Notes on a nanobody against a DinB-like domain protein

The target is a DinB-like domain-containing protein from an unclassified Chloroflexota bacterium, and the sequence shown may be only one domain of it. The binder is a nanobody, a single antibody domain that meets its target mainly through three loops, CDR1, CDR2 and CDR3. Everything said here about structure or binding comes from computer prediction; none of it has been measured. Residues are numbered sequentially along each chain as shown, not by an antibody scheme.

Target sequence: MNFDVYIQVKRTGRTHAHVPDFPGCNWLADTPEIAWDRAEMSISAHLSWLRKYSLLKLPEDVSVIPCLVQRHKSCAREGNLIGFFESEREPVSTEEIPNFLDLMKCARIDLLAQVHDLPEEILHWKPEPDSWSIEETLRHVAGAERWYLTRILEPATIPHFKPCKSVWKRLEMVRAVVLDCLSMLSKVERSVVVADESGELWSARKVFRRYVEHEREHTAHTQEILELYKSSR

Starting nanobody sequence: QVQLVEYGGGSVQAGGYLRLSCVASGSISRIKYTGWYRQAPGKERELVASIYDGGSTHYADSVKGRFTISRDNAKNTVYLQMNSLKPEDTAVYYCAALKLGGGPLTYWGQGTQVTVSS

Modelled complex:
């Protein structure tokens, strides 16, 4: 099976590869050549993740054939191509929405499995005075979820979130509003491509991808904090 | 939003042949895989043959050399040519497709009966 790979290369050569048709399938490498060499392994790992959650029901012998579709040199502020893939111009269909929501829910299960039962000491611990604790990381996850909605929704149409001191209640309340808003996207909202104030392009397809990626990025971040805690004892 | 309809099922004597068609309609862009499956009474559904968007094919050992899967992109149709039919090939035959868009989306046809009499 062919997998369409999109590559963003920084001036340093550091490379971020994505398979946007499989939201959350991404990897980092020091060079575009290394990113390409890792493509089969990284895609296979993502297919295993999908099978773990019963999100993929293909025969197990599906071959992975990476296909380079798009390669960008990442220039700061080049406008409409910063972190946006040409495939993400395609409108999100109503049949795709439940699949995107399931990916977001499964990524949340991974995050909560990592952190939910941690003692308060570990939850508030910081590797460095200027770094985030696990709790602060979780507050950032909750805070970013509204921001992603505002990329494609008018802010006035998004329900207000009640203040709460519990990070667990905040994660739950914000996610419930986000899932409801995303399930109810209008045809226009599923179809538009908009530029933000920095010239960065957004579409519903990109917003869904960023929800999944952002959750998984911070799951890895909380794992790193936990490992640093363990090694500091 | 993908509909799959199977055609070409029926009754045939052992040693005969049939050609099944799977016609795809609706939002059919980005179909990456089409497979033929079969289910005999009291048995689990099994893969018979598959074709990928790159054109590679796969066959179950029980049908190798007798069945051929092919695709006509102009007609949005996947065929299963079944030669040298045996009573053991008697089943309901299903078409399945995998579409990509927001992750994997799987679609199934309603099935077509194939009956091979001895």
């Amino acid at each position: 099976m062919n997998f369409d790979v999109y590559i963003q290369v920084k001036r340093t050569g550091r490379t971020h590869a994505h398979v946007p048709d499989f939201p959350g399938c991404n990897w980092l490498a020091d060079t575009p050549e290394i990113a390409w060499d890792r493509a089969e392994m990284s895609i296979s790992a993502h297919l295993s993740w999908l099978r773990k959650y019963s999100l993929l029901k293909l025969p197990e012998d599906v071959s992975v054939i990476p296909c380079l579709v798009q390669r960008h040199k990442s220039c700061a502020r080049e406008g409409n191509l910063i972190g946006f893939f040409e495939s993400e111009r395609e409108p999100v269909s109503t049949e795709e929405i439940p699949n995107f929501l399931d990916l977001m829910k499964c990524a949340r299960i991974d995050l909560l499995a990592q952190v939910h039962d941690l003692p308060e000491e570990i939850l508030h611990w910081k590797p460095e005075p200027d770094s985030w604790s696990i709790e602060e990381t979780l507050r950032h996850v909750a805070g970013a979820e509204r921001w992603y909605l505002t990329r494609i929704l008018e802010p006035a149409t998004i329900p207000h979130f009640k203040p709460c001191k519990s990070v667990w209640k905040r994660l739950e309340m914000v996610r419930a509003v986000v899932l409801d808003c995303l399930s109810m996207l209008s045809k226009v909202e599923r179809s538009v491509v908009v530029a933000d104030e920095s010239g960065e392009l957004w579409s519903a397809r990109k917003v869904f991808r960023r929800y999944v990626e952002h959750e998984r990025e911070h799951t890895a971040h909380t794992q790193e904090i936990l490992e640093l805690y363990k090694s500091s004892r | 939003q993908v509909q799959l309809v199977e055609y070409g099922g029926g009754s045939v004597q052992a040693g005969g042949y049939l050609r099944l068609s799977c016609v795809a309609s609706g939002s059919i862009s980005r179909i990456k895989y089409t497979g033929w499956y079969r289910q005999a009474p009291g048995k689990e559904r099994e893969l018979v043959a598959s074709i990928y968007d790159g054109g590679s094919t796969h066959y179950a050992d029980s049908v190798k050399g007798r069945f051929t899967i092919s695709r006509d992109n102009a007609k949005n149709t996947v065929y299963l040519q079944m030669n040298s039919l045996k009573p053991e090939d008697t089943a309901v035959y299903y078409c399945a497709a995998l579409k990509l868009g927001g992750g994997p989306l799987t679609y199934w046809g309603q099935g077509t009966q194939v009956t091979v009499s001895s």

In the starting model, CDR3 does most of the work. Its Leu100 packs on Asp21 and Phe22 in a target loop, and Pro104 packs on Phe22, Leu50 and Leu56. Further along, Leu105 packs on Glu95 and Asn99 of a target helix, Tyr107 hydrogen-bonds to Glu95, and Lys99 forms a salt bridge with the same glutamate. The backbone of Gly102 hydrogen-bonds to Glu96 and Asn99. From CDR1, Arg30 forms a salt bridge with target Asp21, Lys32 packs on Met1 and Tyr33 packs on Leu58. CDR2 adds Tyr52, also on Met1. The target thus offers greasy patches edged with acidic residues. Each variant below is compared with the parent, meaning the best design so far.

1. The first variant makes one swap in CDR3, Leu100 to Gln. In the parent, here the starting design, Leu100 packs on target Asp21 and Phe22. The variant comes out behind in the prediction, and the parent stays. The model does not place Gln100 reliably, so its contacts cannot be read. A likely reason is polarity: glutamine is about as long as leucine but gives a weaker greasy contact with Phe22.

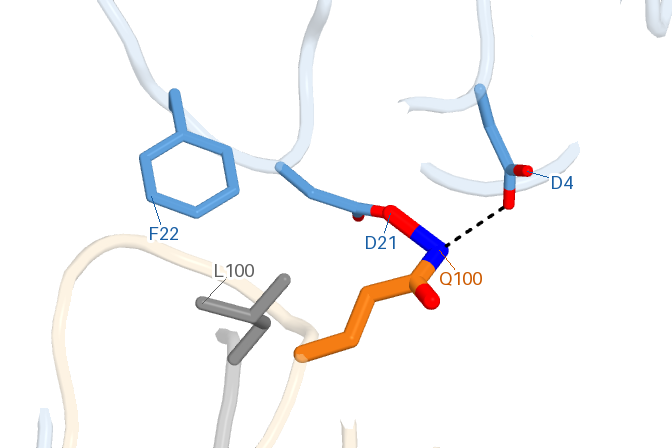
Leu100 to Gln in close-up, with the old side chain in gray, the new one in orange and target residues Asp4, Asp21 and Phe22 in blue. Each close-up shows one of several predicted models, with close polar atoms joined by dashes; some don't hold up in repeat predictions, and the text doesn't count them.

2. Four swaps come together here: Tyr33 to Phe in CDR1, Tyr52 to Phe and Gly54 to Ala in CDR2, and Gly102 to Asn in CDR3. In the parent, Tyr33 packs on target Leu58, Tyr52 packs on Met1, Gly54 only grazes Asn2, and the backbone of Gly102 hydrogen-bonds to Glu96 and Asn99. In the prediction this variant comes out far behind, and the parent is kept. None of the four new residues has a dependable position. The swaps were not tested apart, so the loss cannot be pinned on any one of them.

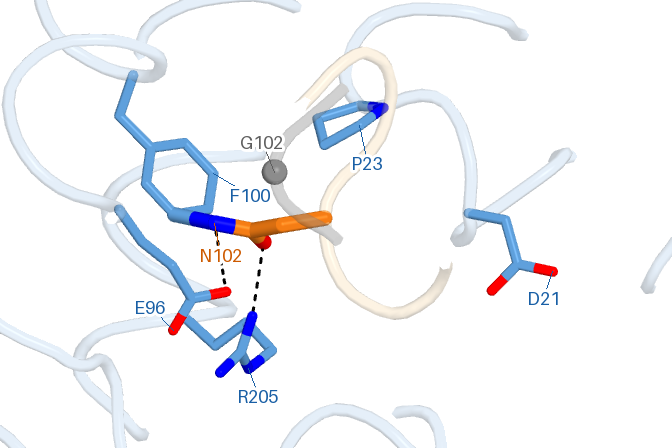
Gly102 to Asn in close-up, with target residues Asp21, Pro23, Glu96, Phe100 and Arg205.

3. Next is a single CDR3 swap, Gly101 to Trp. Gly101 has only a marginal contact with target Glu96, so little is given up directly. Even so, the variant comes out behind the parent in the prediction and is dropped. Where the tryptophan would sit is unclear. Size probably matters: glycine has no side chain, and tryptophan has the largest of all, which may be hard to fit in a loop held close to the target.

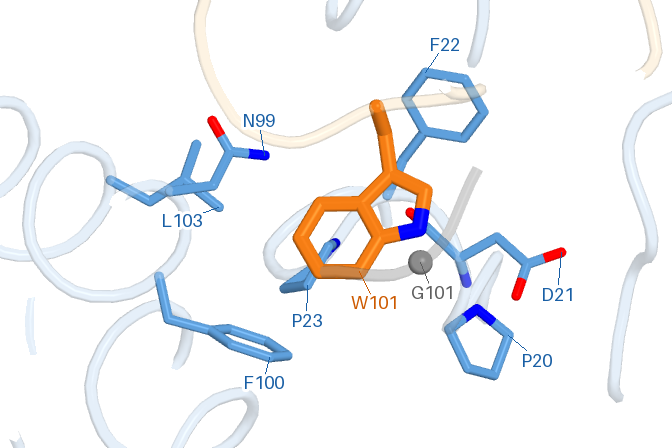
Gly101 to Trp, laid onto the earlier design's pose, with target residues Pro20, Asp21, Phe22, Pro23, Asn99, Phe100 and Leu103.

4. This variant swaps Arg30 to Gly in CDR1. Arg30 forms a salt bridge with target Asp21, and glycine cannot replace it. The prediction puts the variant ahead, and it becomes the new parent, so Gly30 is carried forward. Gly30 itself has no lasting contact with the target. Elsewhere, the side chain of Tyr52 now hydrogen-bonds to the backbone of Ser63, and Thr106 packs on Leu58. These gains may offset the lost salt bridge, but the contacts do not fully explain the result.

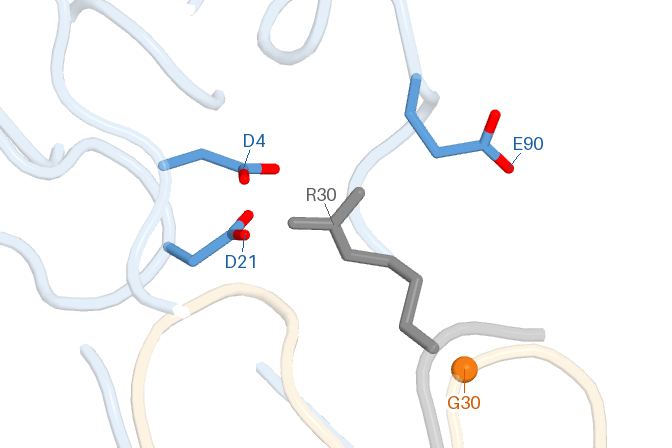
Arg30 to Gly in close-up, with target residues Asp4, Asp21 and Glu90.

5. Near the end of CDR3, Tyr107 is swapped to Trp. In the parent, Tyr107 hydrogen-bonds to target Glu95. The variant comes out far behind in the prediction, and the parent stands. The new side chain is not confidently placed. One plausible reason is that tryptophan is aromatic too but lacks tyrosine's hydroxyl, the group suited to pairing with a glutamate here.

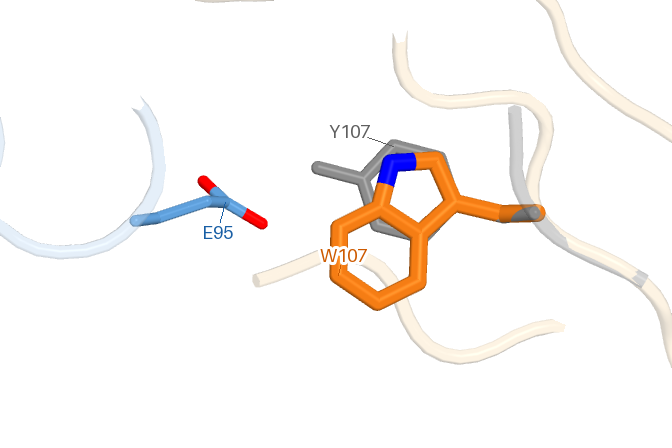
Tyr107 to Trp, laid onto the earlier design's pose, with target residue Glu95.

6. Position 100 returns, now as Leu100 to Val. The leucine still packs on target Asp21 and Phe22. With valine, the variant comes out ahead in the prediction and becomes the parent, so Val100 joins Gly30. Val100 packs on the same two residues. Around it, Lys32 gains a salt bridge with Asp21 and a side-chain hydrogen bond to the backbone of Asn2, and Leu98 packs on Leu56. Three contacts go: the Lys99 salt bridge with Glu95, the Tyr52 bond to Ser63, and a backbone pairing between Gly103 and Asp21. Valine is greasy like leucine but smaller, which may let the loop settle differently without giving up Phe22.

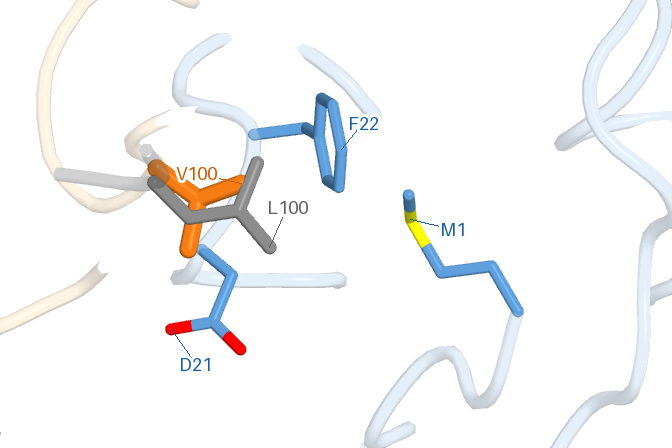
Leu100 to Val in close-up, with target residues Met1, Asp21 and Phe22.

7. The swap here is Pro104 to Trp in CDR3. In the parent, Pro104 packs on target Leu50 and Leu56, and its backbone hydrogen-bonds to Asn99. The variant comes out far behind in the prediction, so proline stays. Trp104 does find partners, packing on Met1, Phe22 and Leu56 and keeping the backbone bond to Asn99. Meanwhile Lys32 loses its salt bridge with Asp21, Leu98 leaves Leu56, and Gly101 loses a backbone pairing with Asp21. The bulk of tryptophan probably disturbs its neighbors more than its own contacts repay.

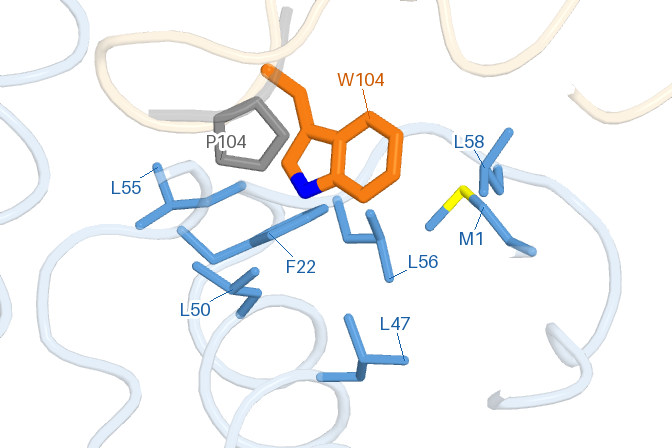
Pro104 to Trp in close-up, with target residues Met1, Phe22, Leu47, Leu50, Leu55, Leu56 and Leu58.

8. In CDR1, Tyr33 is swapped to His. The tyrosine packs on target Met1 and Leu58. In the prediction the variant falls behind, and the parent is unchanged. His33 still packs on Leu58 but no longer on Met1. Tyr37 gains a hydrogen bond to the backbone of Lys57, while Leu105 loses its packing on Asn99. Histidine's smaller, more polar ring likely covers this greasy spot less well.

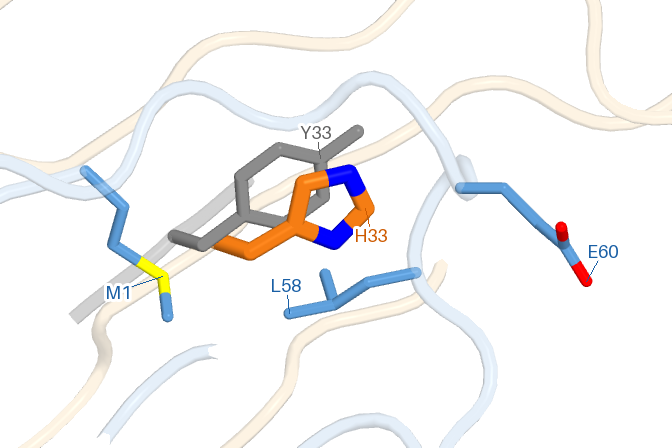
Tyr33 to His in close-up, with target residues Met1, Leu58 and Glu60.

9. The next variant swaps Gly103 to Gln in CDR3. The parent's contact here is a hydrogen bond from the backbone of Gly103 to target Asn99. The variant comes out far behind in the prediction and is set aside. Gln103 cannot be located with confidence. A long side chain probably crowds a place where the backbone itself lies against the target.

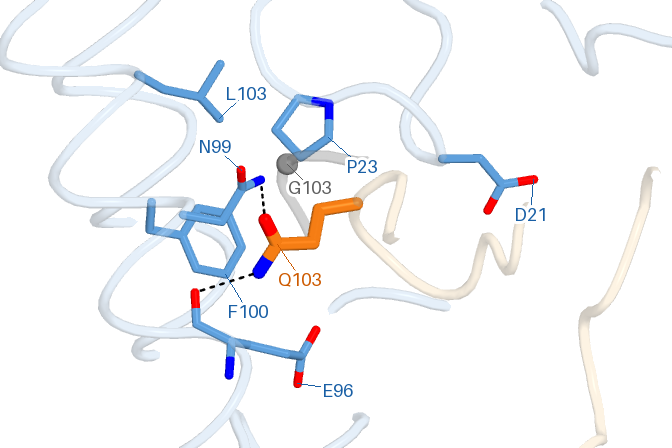
Gly103 to Gln in close-up, with target residues Asp21, Pro23, Glu96, Asn99, Phe100 and Leu103.

10. Four swaps are combined: Tyr52 to Val in CDR2, and Leu105 to Asn, Thr106 to Tyr and Tyr107 to Ile in CDR3. In the parent, Tyr52 packs on target Met1, Leu105 on Glu95 and Asn99, and Thr106 on Lys57, while Tyr107 packs on and hydrogen-bonds to Glu95. The prediction places this variant far behind, and the parent remains. No new contact can be trusted. Isoleucine, like tryptophan before it, has no hydroxyl to offer Glu95, which may contribute, but the other three swaps share the blame in unknown proportions.

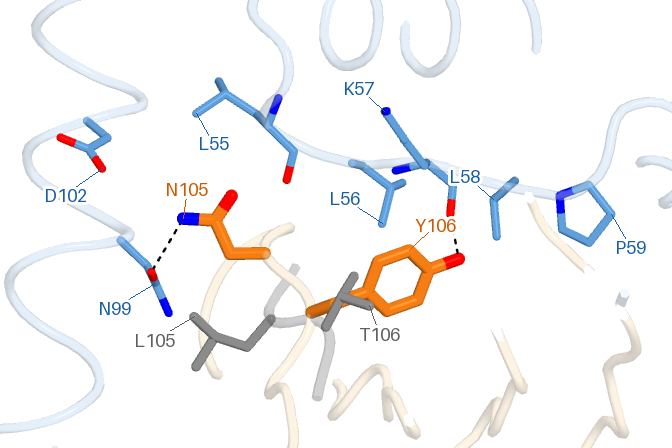
Leu105 to Asn and Thr106 to Tyr in close-up, with target residues Leu55, Leu56, Lys57, Leu58, Pro59, Asn99 and Asp102.

11. Another set of four: Tyr52 to Asp in CDR2, with Val100 to Met, Gly102 to Glu and Leu105 to Glu in CDR3. The parent has Tyr52 on target Met1, Val100 on Asp21 and Phe22, Leu105 on Glu95 and Asn99, and a hydrogen bond from the backbone of Gly102 to Glu96. Again the variant comes out far behind in the prediction, and the parent holds. The new side chains are too uncertain to interpret. Three of them add negative charge near an acidic stretch of the target, so repulsion is a reasonable suspect, though no single swap can be singled out.

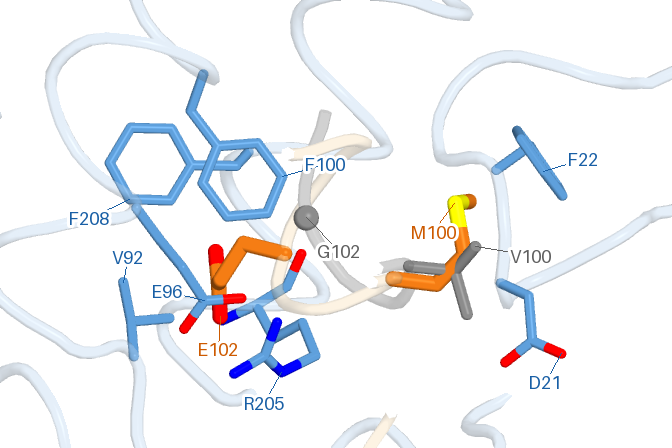
Gly102 to Glu and Val100 to Met, laid onto the earlier design's pose, with target residues Asp21, Phe22, Val92, Glu96, Phe100, Arg205 and Phe208.

12. This variant joins Gly54 to Asp and Ser56 to Tyr in CDR2 with Pro104 to Trp and Leu105 to Arg in CDR3. In the parent, Gly54 and Ser56 have no steady contact, Pro104 packs on target Leu50 and Leu56 with a backbone bond to Asn99, and Leu105 packs on Glu95 and Asn99. The variant comes out ahead in the prediction, and all four swaps carry forward. The whole pose shifts. Asp54 hydrogen-bonds to the backbone of Met1 and packs on Met1 and Ile65; Tyr56 hydrogen-bonds to Asp61 and packs on it and Val62. Trp104 now packs on Phe22, Pro23, Leu50, Leu55, Leu56, Asn99 and Leu103, and Arg105 packs on Glu95. Lost are the Gln1 backbone bond to Glu95, the Lys32 salt bridge with Asp21, and Leu98 packing on Leu58. Tryptophan alone falls far behind at 104, so its success here probably depends on its companions or the new pose; which one matters is unresolved.

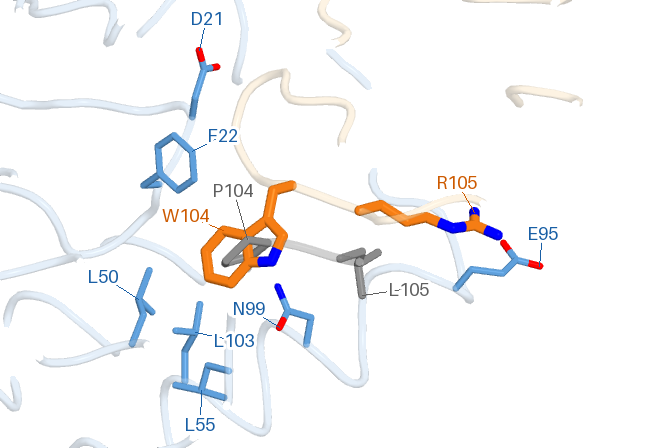
Pro104 to Trp and Leu105 to Arg in close-up, with target residues Asp21, Phe22, Leu50, Leu55, Glu95, Asn99 and Leu103.

13. Gly103 is swapped again, this time to Ser. In the new pose its backbone pairs with the backbone of target Pro20 and Asp21. The variant comes out level with the parent in the prediction, so glycine is retained. Ser103 hydrogen-bonds to Glu96 and packs on Pro23 and Phe100, Leu98 reaches Met1, and Trp104 gains a backbone pairing with Asp21. Against that, the glycine's backbone pairing and the packing of Tyr52 on Pro59 disappear. The gains and losses may roughly cancel; serine is at least small enough to be accommodated.

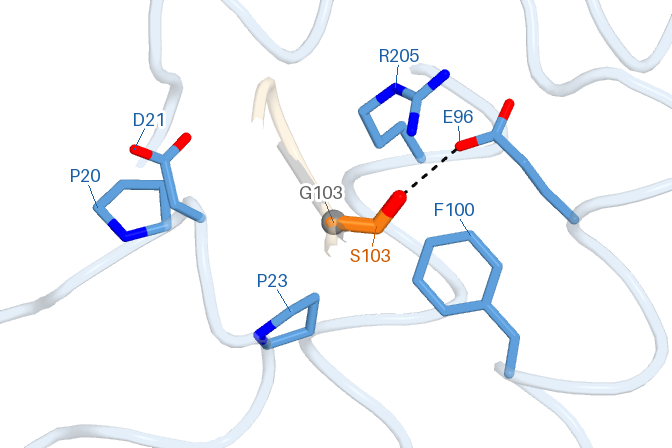
Gly103 to Ser in close-up, with target residues Pro20, Asp21, Pro23, Glu96, Phe100 and Arg205.

14. The swaps are Asp53 to Ser and His58 to Glu in CDR2, with Gly102 to Val and Trp104 to Phe in CDR3. In the parent, Asp53 packs on target Asn2 and hydrogen-bonds to its backbone, His58 packs on Pro59, the backbone of Gly102 hydrogen-bonds to Asp21 and Arg205, and Trp104 has its broad greasy contact. The variant comes out far behind in the prediction, and the parent stays. The new residues have no trustworthy placement. Phenylalanine is smaller than tryptophan and may fill less of the patch, but with four swaps at once that remains a guess.

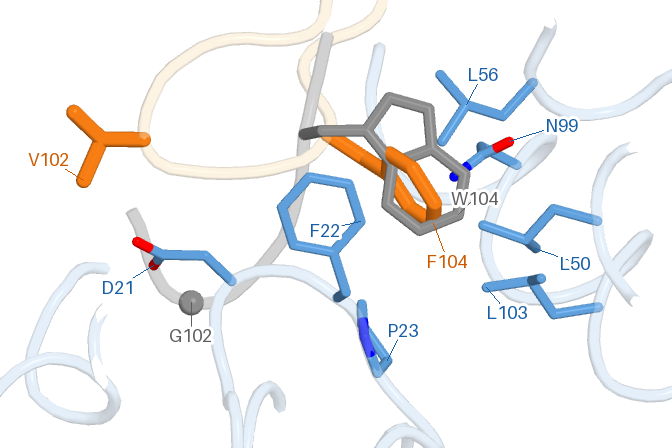
Trp104 to Phe and Gly102 to Val in close-up, with target residues Asp21, Phe22, Pro23, Leu50, Leu56, Asn99 and Leu103.

The best design overall is therefore the variant from paragraph 12. It differs from the start by Arg30 to Gly, Gly54 to Asp, Ser56 to Tyr, Leu100 to Val, Pro104 to Trp and Leu105 to Arg. It comes out far ahead of the starting design in the prediction, though its modelled interface earns only moderate confidence.

Final nanobody sequence: QVQLVEYGGGSVQAGGYLRLSCVASGSISGIKYTGWYRQAPGKERELVASIYDDGYTHYADSVKGRFTISRDNAKNTVYLQMNSLKPEDTAVYYCAALKVGGGWRTYWGQGTQVTVSS

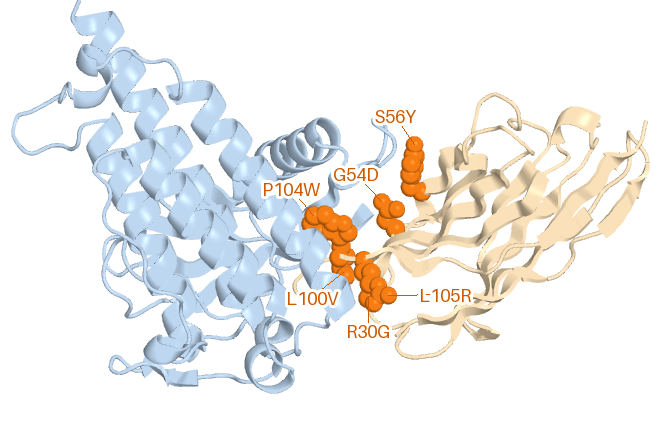
The whole final complex, with the target in pale blue, the binder in pale orange and the side chains that differ from the start as orange spheres.

What does this target want from a binder? The predictions favor a greasy CDR3 center. Position 100 suits a compact hydrophobic residue against Phe22: valine is preferred to leucine, and glutamine does worse. Position 104 can hold a tryptophan over Phe22, Leu50, Leu55 and Leu56, but only in the company of the CDR2 and 105 swaps; by itself it is a poor choice.

Near Glu95, the predictions favor keeping Tyr107, since tryptophan alone does much worse. At 105, arginine appears in a winning set, while asparagine and glutamate appear only in losing ones. That fits a preference for positive charge beside Glu95, without proving it.

Glycines 101, 102 and 103 lie where the backbone meets the target. Large side chains at 101 and 103 are best avoided, though serine at 103 is tolerated. At 102, every replacement sits in a losing set, so glycine is the cautious choice.

On the other side, Tyr33 is preferred to histidine against Leu58, and Tyr52 is worth keeping on Met1, although its replacements were never tested alone. Asp54 and Tyr56 look useful for reaching Met1, Ile65, Asp61 and Val62, but their separate worth is unknown. Finally, a salt bridge is not automatically an asset: the predictions favor losing the one between Arg30 and Asp21.